The target is the anti-sigma F factor from Bacillota.

Target sequence: MDNFMELKVNAVAENEAFVRNTVAAFCAEADPSAEMIGDIKTAVSEAISNCIVHAYKNKGGVAVIKATLSGGAVHIEITDNGGGIADIEKAREAYFTTDAAGERAGIGFTIMEAFMDELRVENNAAGGLSVFMDKKLA

Starting antibody Fv, with heavy chain (HC) and light chain (LC) each numbered sequentially: VH: DVHLQESGPGLVKPSQSLSLTCYVTGYSITGGYELTWIRQFPGNKLEWMGYIDSVGYAEYNPSLKNRISITRDTSKNQFFLKLNSVTAEDTASYYCAASKSTLMGVFDYWGQGTTLTVSS VL: QIVLTQSPAIMSASPGEKVTLTCSASSTVNKYILYWYQQKPGSSPKLWIYSTSNLASGVPARFSGSGSGTSYSLTISSLEAEDGASYFCHQYRGNYATFGGGTKLEIK

Modelled complex:
């Protein structure tokens, strides 16, 4: 059975675990392995951390998390209303975006690509960034 | 500065429960990341026991799942380990640890450890 | 459950030598959740290398890490006396972490 969810949160560090655990609980319906759940949690944590740190500079702002279960796969979209990224192709290069905010803040899109089957990143019409991630669960 | 300190009884009899407290300063257990218990046996082998996250969700090592509980008291900024039905094989140094990032399973900050002996 | 094997359990080397420590996994691990810890006698472990190849804060540049799949290594390009310690690899997959048995590096 197909399913969907949408979550709107304040993008602050206090909500990072809430977001990843909510998406993980949503995915549990498809009976994924513990490995797959761990991978999804890691990727979602990185994507929401980008909203918190890069989009909103730790000052908070709206993040929208959409997830769909369809055809034995999960499709996740995480959207912010921050300033987007001027050169997405450069930002997707390994290790490019992680150095300015601290020791390990945002290993960038490399982590999301490593844990998910597909990653797509777009500037959205509201001026922020939308991140799309897909993973086969069965 | 982040500081973690384990505290416990030092000695526990077989079949009893061990209970440990991790005292945390410089790190908010509700505003941070994973809070973990790890033990080190005689002979230096390390074993991950489980974690509790900033919203109170816990996961445990499957080999311990029927005996372990990790909990917290957010008003005191402390988290706890309870291990039931202990045997001599549970004799170890017990560490609490905390993560500073979303990267799962990383242990950035460690307490100094406390030795717990199971003996009659 | 993934078993991480570190051999040998004890290794000796002289200052200035290049040292490579190995960590072998029983099945494929995700290299971004493969970590190394350093532990000196009487102290707790310290995160040394994260995500296979990234040095933790304060780790000297002579250390490096590499690997993928089932085979990972930690390399010290020129050993210093302060590097004598036990080194543990560690992976986190399936919401379950495992540690290697460790390699004790002794300075001659």
């Amino acid at each position: 059975m197909d399913n969907f969810m949408e979550l709107k949160v304040n993008a602050v560090a206090e909500n990072e675990a809430f977001v990843r655990n909510t998406v993980a609980a949503f995915c549990a319906e498809a009976d994924p392995s513990a490995e797959m759940i761990g991978d999804i949690k890691t990727a979602v944590s990185e994507a929401i951390s980008n909203c918190i740190v890069h989009a909103y500079k730790n000052k908070g702002g709206v993040a929208v998390i959409k997830a769909t279960l369809s055809g034995g796969a999960v499709h996740i979209e995480i959207t912010d209303n921050g300033g987007g990224i001027a050169d997405i192709e450069k930002a997707r290069e390994a290790y490019f975006t992680t150095d300015a905010a601290g020791e390990r803040a945002g290993i960038g899109f490399t982590i999301m690509e490593a844990f998910m089957d597909e990653l797509r990143v777009e500037n959205n019409a509201a001026g922020g960034l939308s991140v799309f991630m897909d993973k086969k669960l069965a | 500065d982040v500081h973690l300190q384990e505290s416990g009884p030092g000695l526990v009899k077989p079949s009893q429960s061990l209970s440990l407290t991790c005292y945390v300063t410089g790190y908010s257990i509700t505003g941070g990341y994973e809070l973990t218990w790890i033990r080190q046996f005689p002979g230096n082998k390390l074993e991950w026991m489980g974690y509790i996250d900033s919203v109170g969700y816990a996961e445990y090592n499957p080999s311990l799942k029927n005996r372990i509980s990790i909990t917290r008291d957010t008003s005191k900024n402390q988290f706890f380990l309870k291990l039931n039905s202990v045997t001599a094989e549970d004799t170890a140094s017990y560490y609490c640890a905390a993560s500073k990032s979303t990267l799962m399973g990383v242990f950035d900050y460690w307490g100094q450890g406390t030795t717990l002996t199971v003996s009659s | 459950q993934i078993v991480l094997t570190q051999s040998p359990a004890i290794m000796s080397a002289s200052p200035g030598e290049k040292v490579t420590l190995t960590c072998s996994a029983s099945s494929t691990v995700n290299k971004y959740i493969l970590y190394w810890y350093q532990q000196k006698p009487g102290s707790s472990p310290k995160l040394w290398i994260y995500s296979t190849s990234n040095l933790a804060s304060g780790v000297p540049a002579r250390f490096s890490g590499s690997g993928s799949g089932t085979s990972y290594s930690l390399t010290i390009s020129s050993l210093e006396a302060e590097d004598g310690a036990s080194y543990f690899c560690h992976q986190y997959r399936g919401n379950y972490a495992t540690f290697g048995g460790g390699t004790k590096l002794e300075i001659k």

Every structure and effect described here comes from computational prediction, not measurement.

Step 1 changes LC Tyr32 to Lys in CDR-L1, for a large predicted loss in affinity. The tyrosine lies against target Thr110, Ile111 and Ala114, whereas the lysine variant cannot be placed reliably. A flexible, charged chain is probably a poor replacement for a ring on this mostly nonpolar helix. The starting design remains the incumbent.

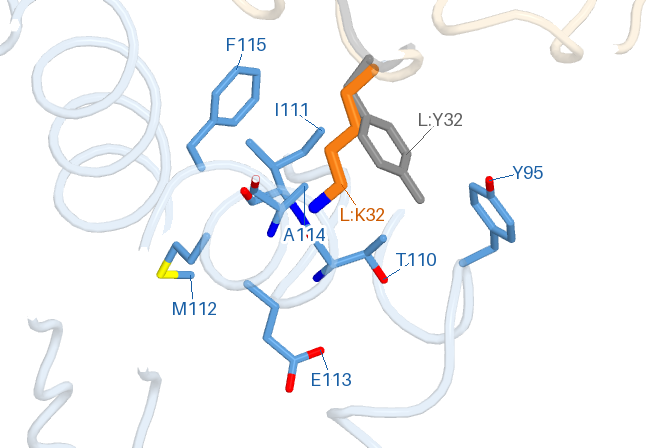
LC Tyr32 to Lys, overlaid on the earlier pose near target Thr110, Ile111 and Ala114, with the old side chain gray, the new one orange and target residues blue. The close-ups each come from a single predicted structure, whose polar contacts are dashed; the discussion ignores those that don't recur across predictions.

Step 2 changes HC Met104 to Arg in CDR-H3, which the model says likely enhances binding. Methionine touches target Thr42; arginine keeps that contact and adds target Lys41. Its longer reach may outweigh the cost of bringing a positive charge near target Arg20 and Lys41. This variant becomes the incumbent.

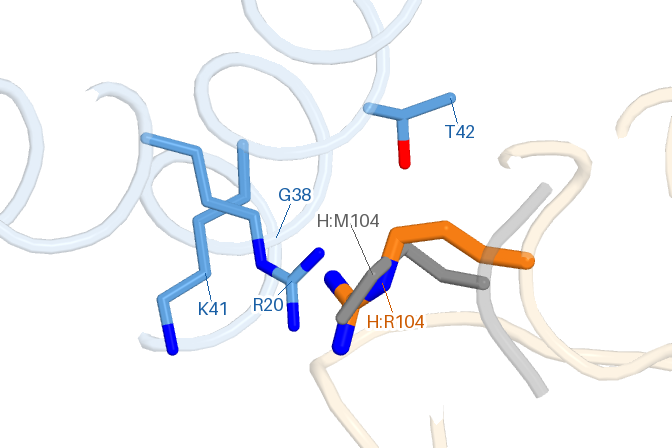
HC Met104 to Arg, with target Arg20, Lys41 and Thr42.

Step 3 changes HC Ser101 to Gly in CDR-H3, and predicted affinity is lower than the incumbent's. Serine only grazes target Arg104, and glycine holds no lasting contact. Other contacts go too: HC Thr102 with target Glu16, HC Arg104 with target Lys41, and LC Tyr50 with the backbone of target Glu103. Glycine may loosen the loop, and serine stays.

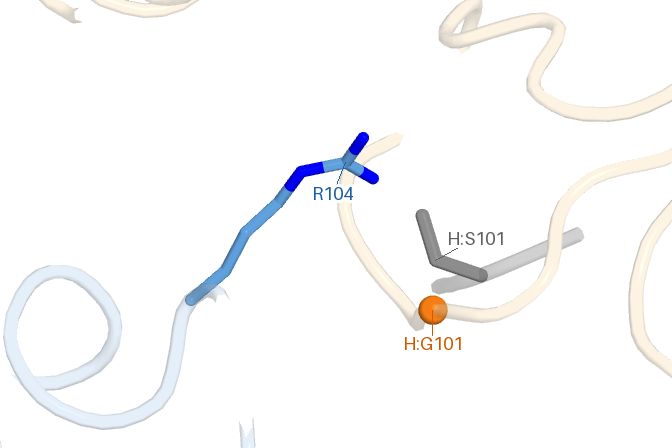
HC Ser101 to Gly, with target Arg104.

Step 4 changes LC Ile33 to Phe in CDR-L1, leaving modelled binding badly impaired. Isoleucine rests against target Phe115, but with phenylalanine no dependable binding arrangement emerges. Both are hydrophobic, so the likely difficulty is fitting the larger, rigid ring. Isoleucine is retained.

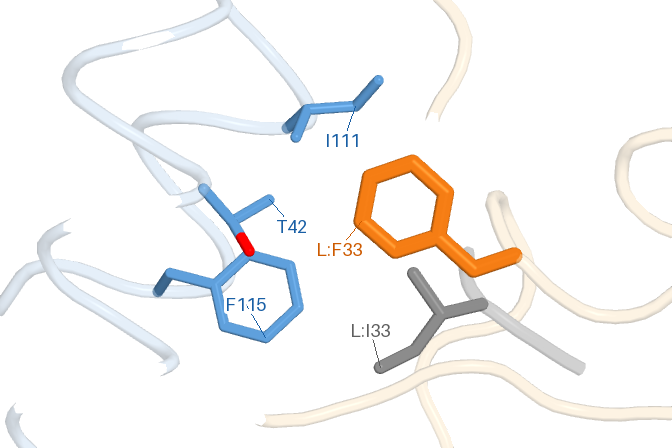
LC Ile33 to Phe, with target Thr42, Ile111 and Phe115.

Step 5 changes LC Tyr32 to Thr, which I read as a large predicted loss for binding. As with lysine, the complex becomes too uncertain to assign contacts. Threonine is probably too short to cover target Thr110, Ile111 and Ala114 as the ring does. The incumbent stands.

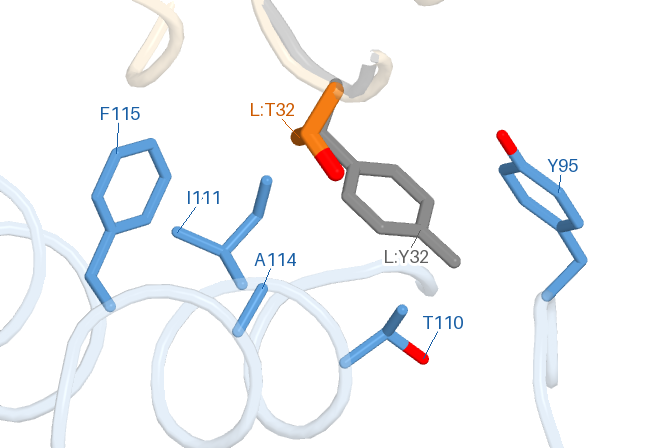
LC Tyr32 to Thr, overlaid on the earlier pose near target Thr110, Ile111 and Ala114.

Step 6 changes LC Ser57 to Thr in CDR-L2 and appears neutral in the modelling. Serine brushes target Glu103, while threonine hydrogen-bonds to it, including through the backbone. Such bonds to a target loop may do little more than replace bonds to water. The substitution is not kept.

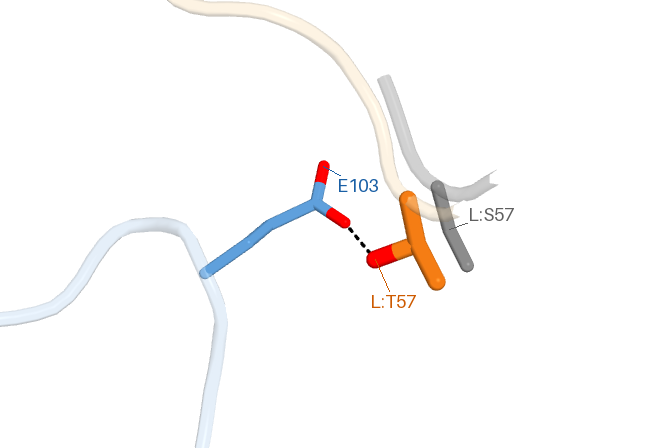
LC Ser57 to Thr, with target Glu103.

Step 7 changes HC Asp108 to Lys in CDR-H3, giving a computed gain in affinity. Aspartate forms a salt bridge with target Arg104; lysine instead pairs with target Glu103 and hydrogen-bonds to the backbone of target Ala101. This target loop offers both charges, so the reversal still finds a partner.

The binder also shifts. HC Thr102 leaves target Glu16 and Glu46 for Ile52 and Val53, HC Ser101 meets target Glu16, and HC Lys100 parts from target Glu103. The benefit may owe as much to this reseating as to the new salt bridge. The variant becomes the incumbent.

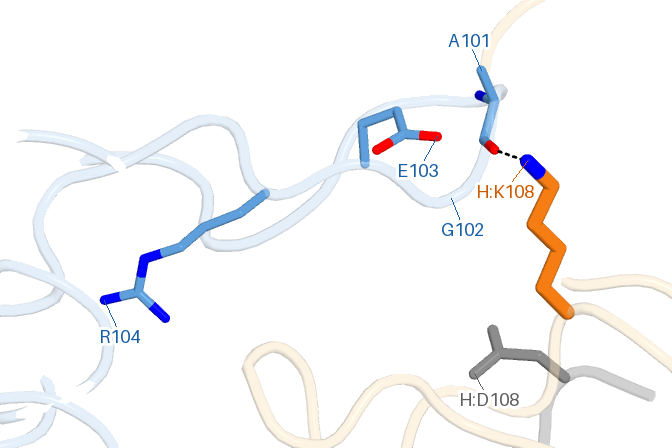
HC Asp108 to Lys, with target Ala101, Glu103 and Arg104.

Step 8 changes LC Tyr32 to His, which the model suggests has little effect on binding. In the shifted pose, tyrosine touches target Thr110. Histidine meets target Tyr95 and Ile111 and hydrogen-bonds to the Tyr95 backbone. Alongside the lysine and threonine results on the earlier designs, this suggests that an aromatic ring is what matters. Tyrosine stays.

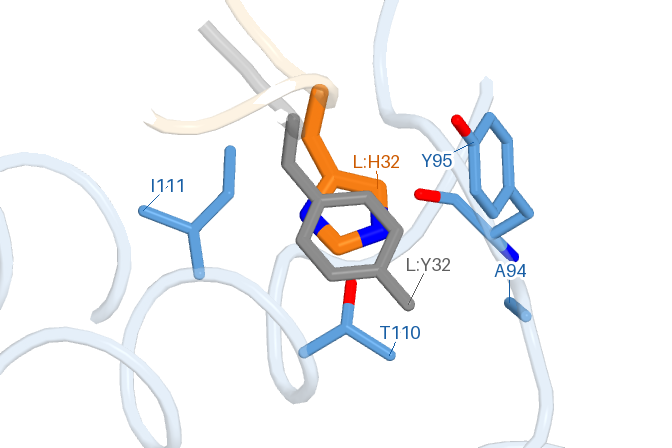
LC Tyr32 to His, with target Tyr95, Thr110 and Ile111.

Step 9 changes LC Ile33 to Glu and LC Asn54 to Tyr, in CDR-L1 and CDR-L2, and predicted affinity is far lower. Glutamate keeps isoleucine's contact with target Phe115 but loses Ile111, while tyrosine settles against target Phe96, which asparagine hardly reaches. The pose moves, breaking the salt bridge between HC Glu59 and target Lys41. A charge on a hydrophobic patch is a plausible cause, but the two effects cannot be separated. Neither substitution is kept.

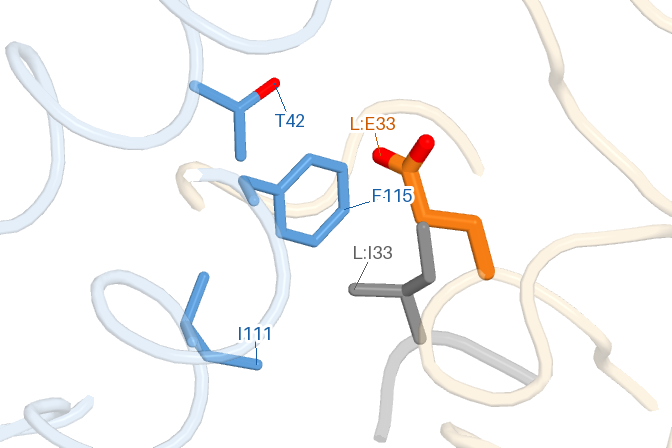
LC Ile33 to Glu, with target Thr42, Ile111 and Phe115.

Step 10 changes HC Thr102 to Val in CDR-H3, and binding is predicted to be severely impaired. Threonine nestles among target Ala13, Ser49, Ile52 and Val53, with a backbone hydrogen bond to target Arg104. Valine sustains none of these contacts. Since the two are nearly the same size, the hydroxyl may help hold the loop in place, though the contacts do not show how. Threonine stays.

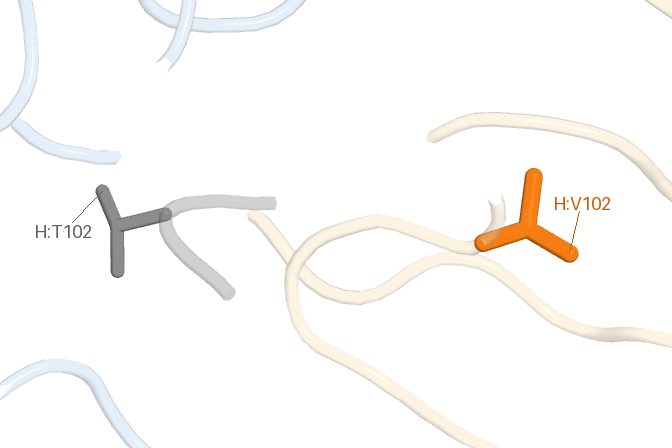
HC Thr102 to Val, with the old binder overlaid on the new pose and no target residue near enough to draw.

Step 11 changes HC Tyr57 to Gly in CDR-H2 and LC Ser57 to Leu in CDR-L2, together a large expected loss for binding. In the incumbent, the tyrosine leans on target Asn21 and the serine on target Ala100; the variant has no trustworthy pose. Removing the ring could cost packing, and leucine could crowd the target loop, but neither is tested alone. Both are dropped.

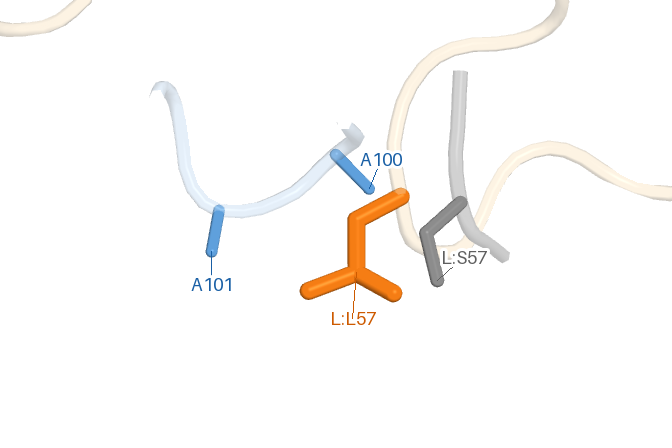
LC Ser57 to Leu, overlaid on the earlier pose near target Ala100 and Ala101.

Step 12 changes LC Arg93 to His in CDR-L3, which appears to compromise modelled binding severely. Arginine forms salt bridges with target Glu35 and Asp39 and also touches target Phe115. With histidine, the binder's placement is uncertain. Shorter and mostly uncharged, it probably cannot serve both acids. Arginine is retained.

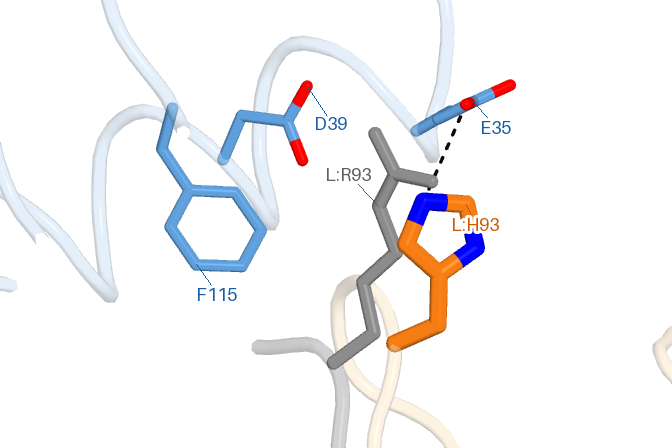
LC Arg93 to His, with target Glu35, Asp39 and Phe115.

Step 13 changes HC Ser54 to Trp in CDR-H2, for a large computed loss in affinity. Serine skims target Glu14 and Ala17, and the tryptophan variant yields no reliable complex. Light contact need not mean spare room: the bulky ring may collide with this helix. The incumbent is unchanged.

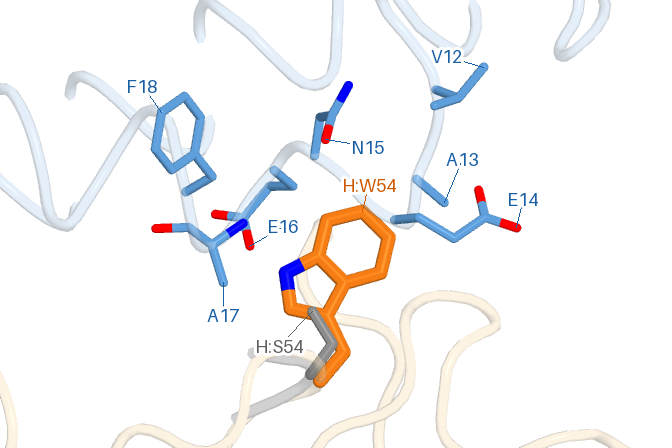
HC Ser54 to Trp, overlaid on the earlier pose near target Glu14 and Ala17.

Step 14 changes LC Ile33 to Val, which the model says likely diminishes binding. Isoleucine contacts target Ile111 and Phe115, whereas valine, one carbon smaller, only grazes Ile111. HC Glu34 also ends up near the like-charged target Glu16. With phenylalanine faring poorly earlier, the site seems to need a close fit in size and shape. Isoleucine stays.

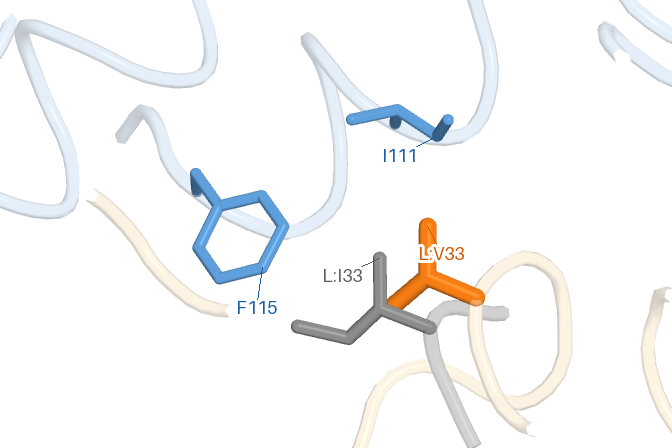
LC Ile33 to Val, with target Ile111 and Phe115.

Step 15 changes HC Arg104 to Ser, and predicted affinity falls far below the incumbent's. In the current pose, this arginine lies against target Arg20 despite their like charges; with serine, the model finds no convincing arrangement. The order of arginine, then methionine, with serine tolerated poorly, suggests that filling space matters more here than avoiding repulsion. Arginine is retained.

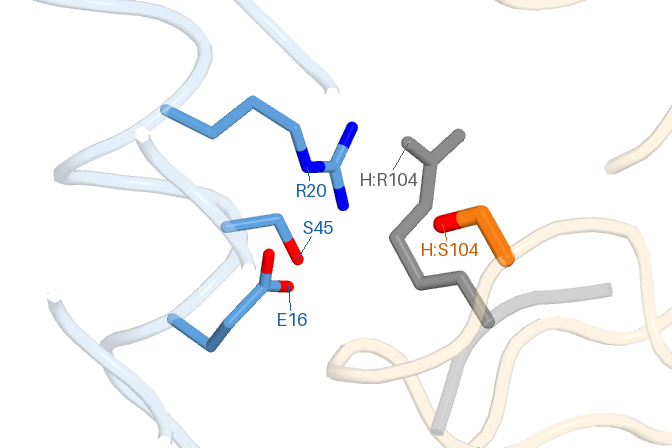
HC Arg104 to Ser, overlaid on the earlier pose near target Glu16, Arg20 and Ser45.

Step 16 changes LC Asn30 to Phe in CDR-L1 and LC Tyr50 to Leu in the framework, and modelled binding is improved. Asparagine scarcely reaches target Ala114, while phenylalanine spreads across target Thr110, Ile111, Ala114 and Phe115. Leucine gives up tyrosine's contact with target Thr98 and makes no stable one of its own. Better coverage of the nonpolar helix is a plausible explanation, though neither substitution is isolated. Both enter the incumbent.

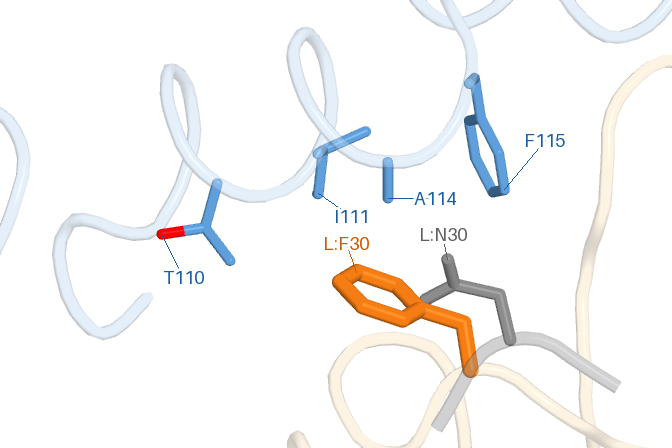
LC Asn30 to Phe, with target Thr110, Ile111, Ala114 and Phe115.

Step 17 changes HC Ser101 to Asp, which I take as a large predicted loss for binding. Aspartate keeps serine's contact with target Glu16 and adds a salt bridge to target Arg20, but HC Thr102 loses target Ile52 and Val53. An acid beside Glu16 may displace the loop. Like glycine, it disturbs its neighbor's contacts, and serine stays.

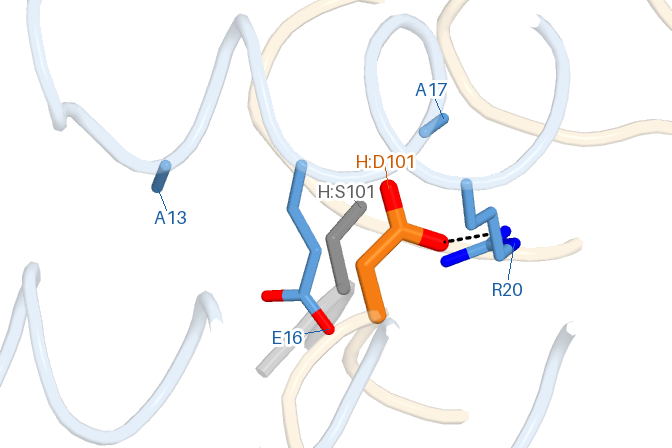
HC Ser101 to Asp, with target Glu16 and Arg20.

The best design is the incumbent from step 16, combining HC Met104 to Arg, HC Asp108 to Lys, LC Asn30 to Phe and LC Tyr50 to Leu. It is predicted to bind far better than the start, with a confidently modelled interface.

Final sequence: VH: DVHLQESGPGLVKPSQSLSLTCYVTGYSITGGYELTWIRQFPGNKLEWMGYIDSVGYAEYNPSLKNRISITRDTSKNQFFLKLNSVTAEDTASYYCAASKSTLRGVFKYWGQGTTLTVSS VL: QIVLTQSPAIMSASPGEKVTLTCSASSTVFKYILYWYQQKPGSSPKLWILSTSNLASGVPARFSGSGSGTSYSLTISSLEAEDGASYFCHQYRGNYATFGGGTKLEIK

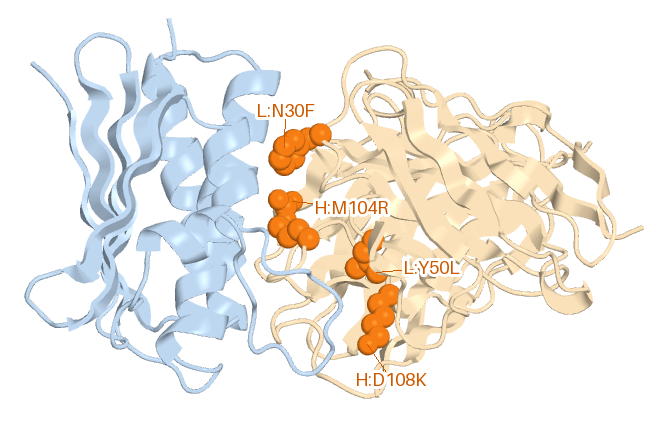
The final complex, with the target pale blue, the binder pale orange and side chains that differ from the start as orange spheres.

For this target, the predictions favor nonpolar cover over the helix from Thr110 to Phe115: a ring at LC 32, isoleucine at LC 33, and phenylalanine at LC 30, the last tested only together with leucine at LC 50. In CDR-H3 they favor serine at HC 101, threonine at HC 102 against target Ser49, Ile52 and Val53, and a long side chain at HC 104, with arginine the best of those tried.

The favored charge pairs are LC Arg93 with target Glu35 and Asp39, and HC Lys108 with target Glu103. The final model also pairs HC Glu34 and Asp53 with target Arg20, and HC Glu59 with target Lys41, while HC Val55 and Tyr57 cover target Ala17, Phe18 and Asn21. None of these five binder positions is tested alone.

The predictions argue against bulky rings at HC 54 or LC 33, lysine or threonine at LC 32, shorter side chains at LC 33, LC 93 or HC 104, and losing the hydroxyl at HC 102. They also give no reason to chase an extra hydrogen bond or salt bridge for its own sake, especially one that comes at the cost of CDR-H3 packing.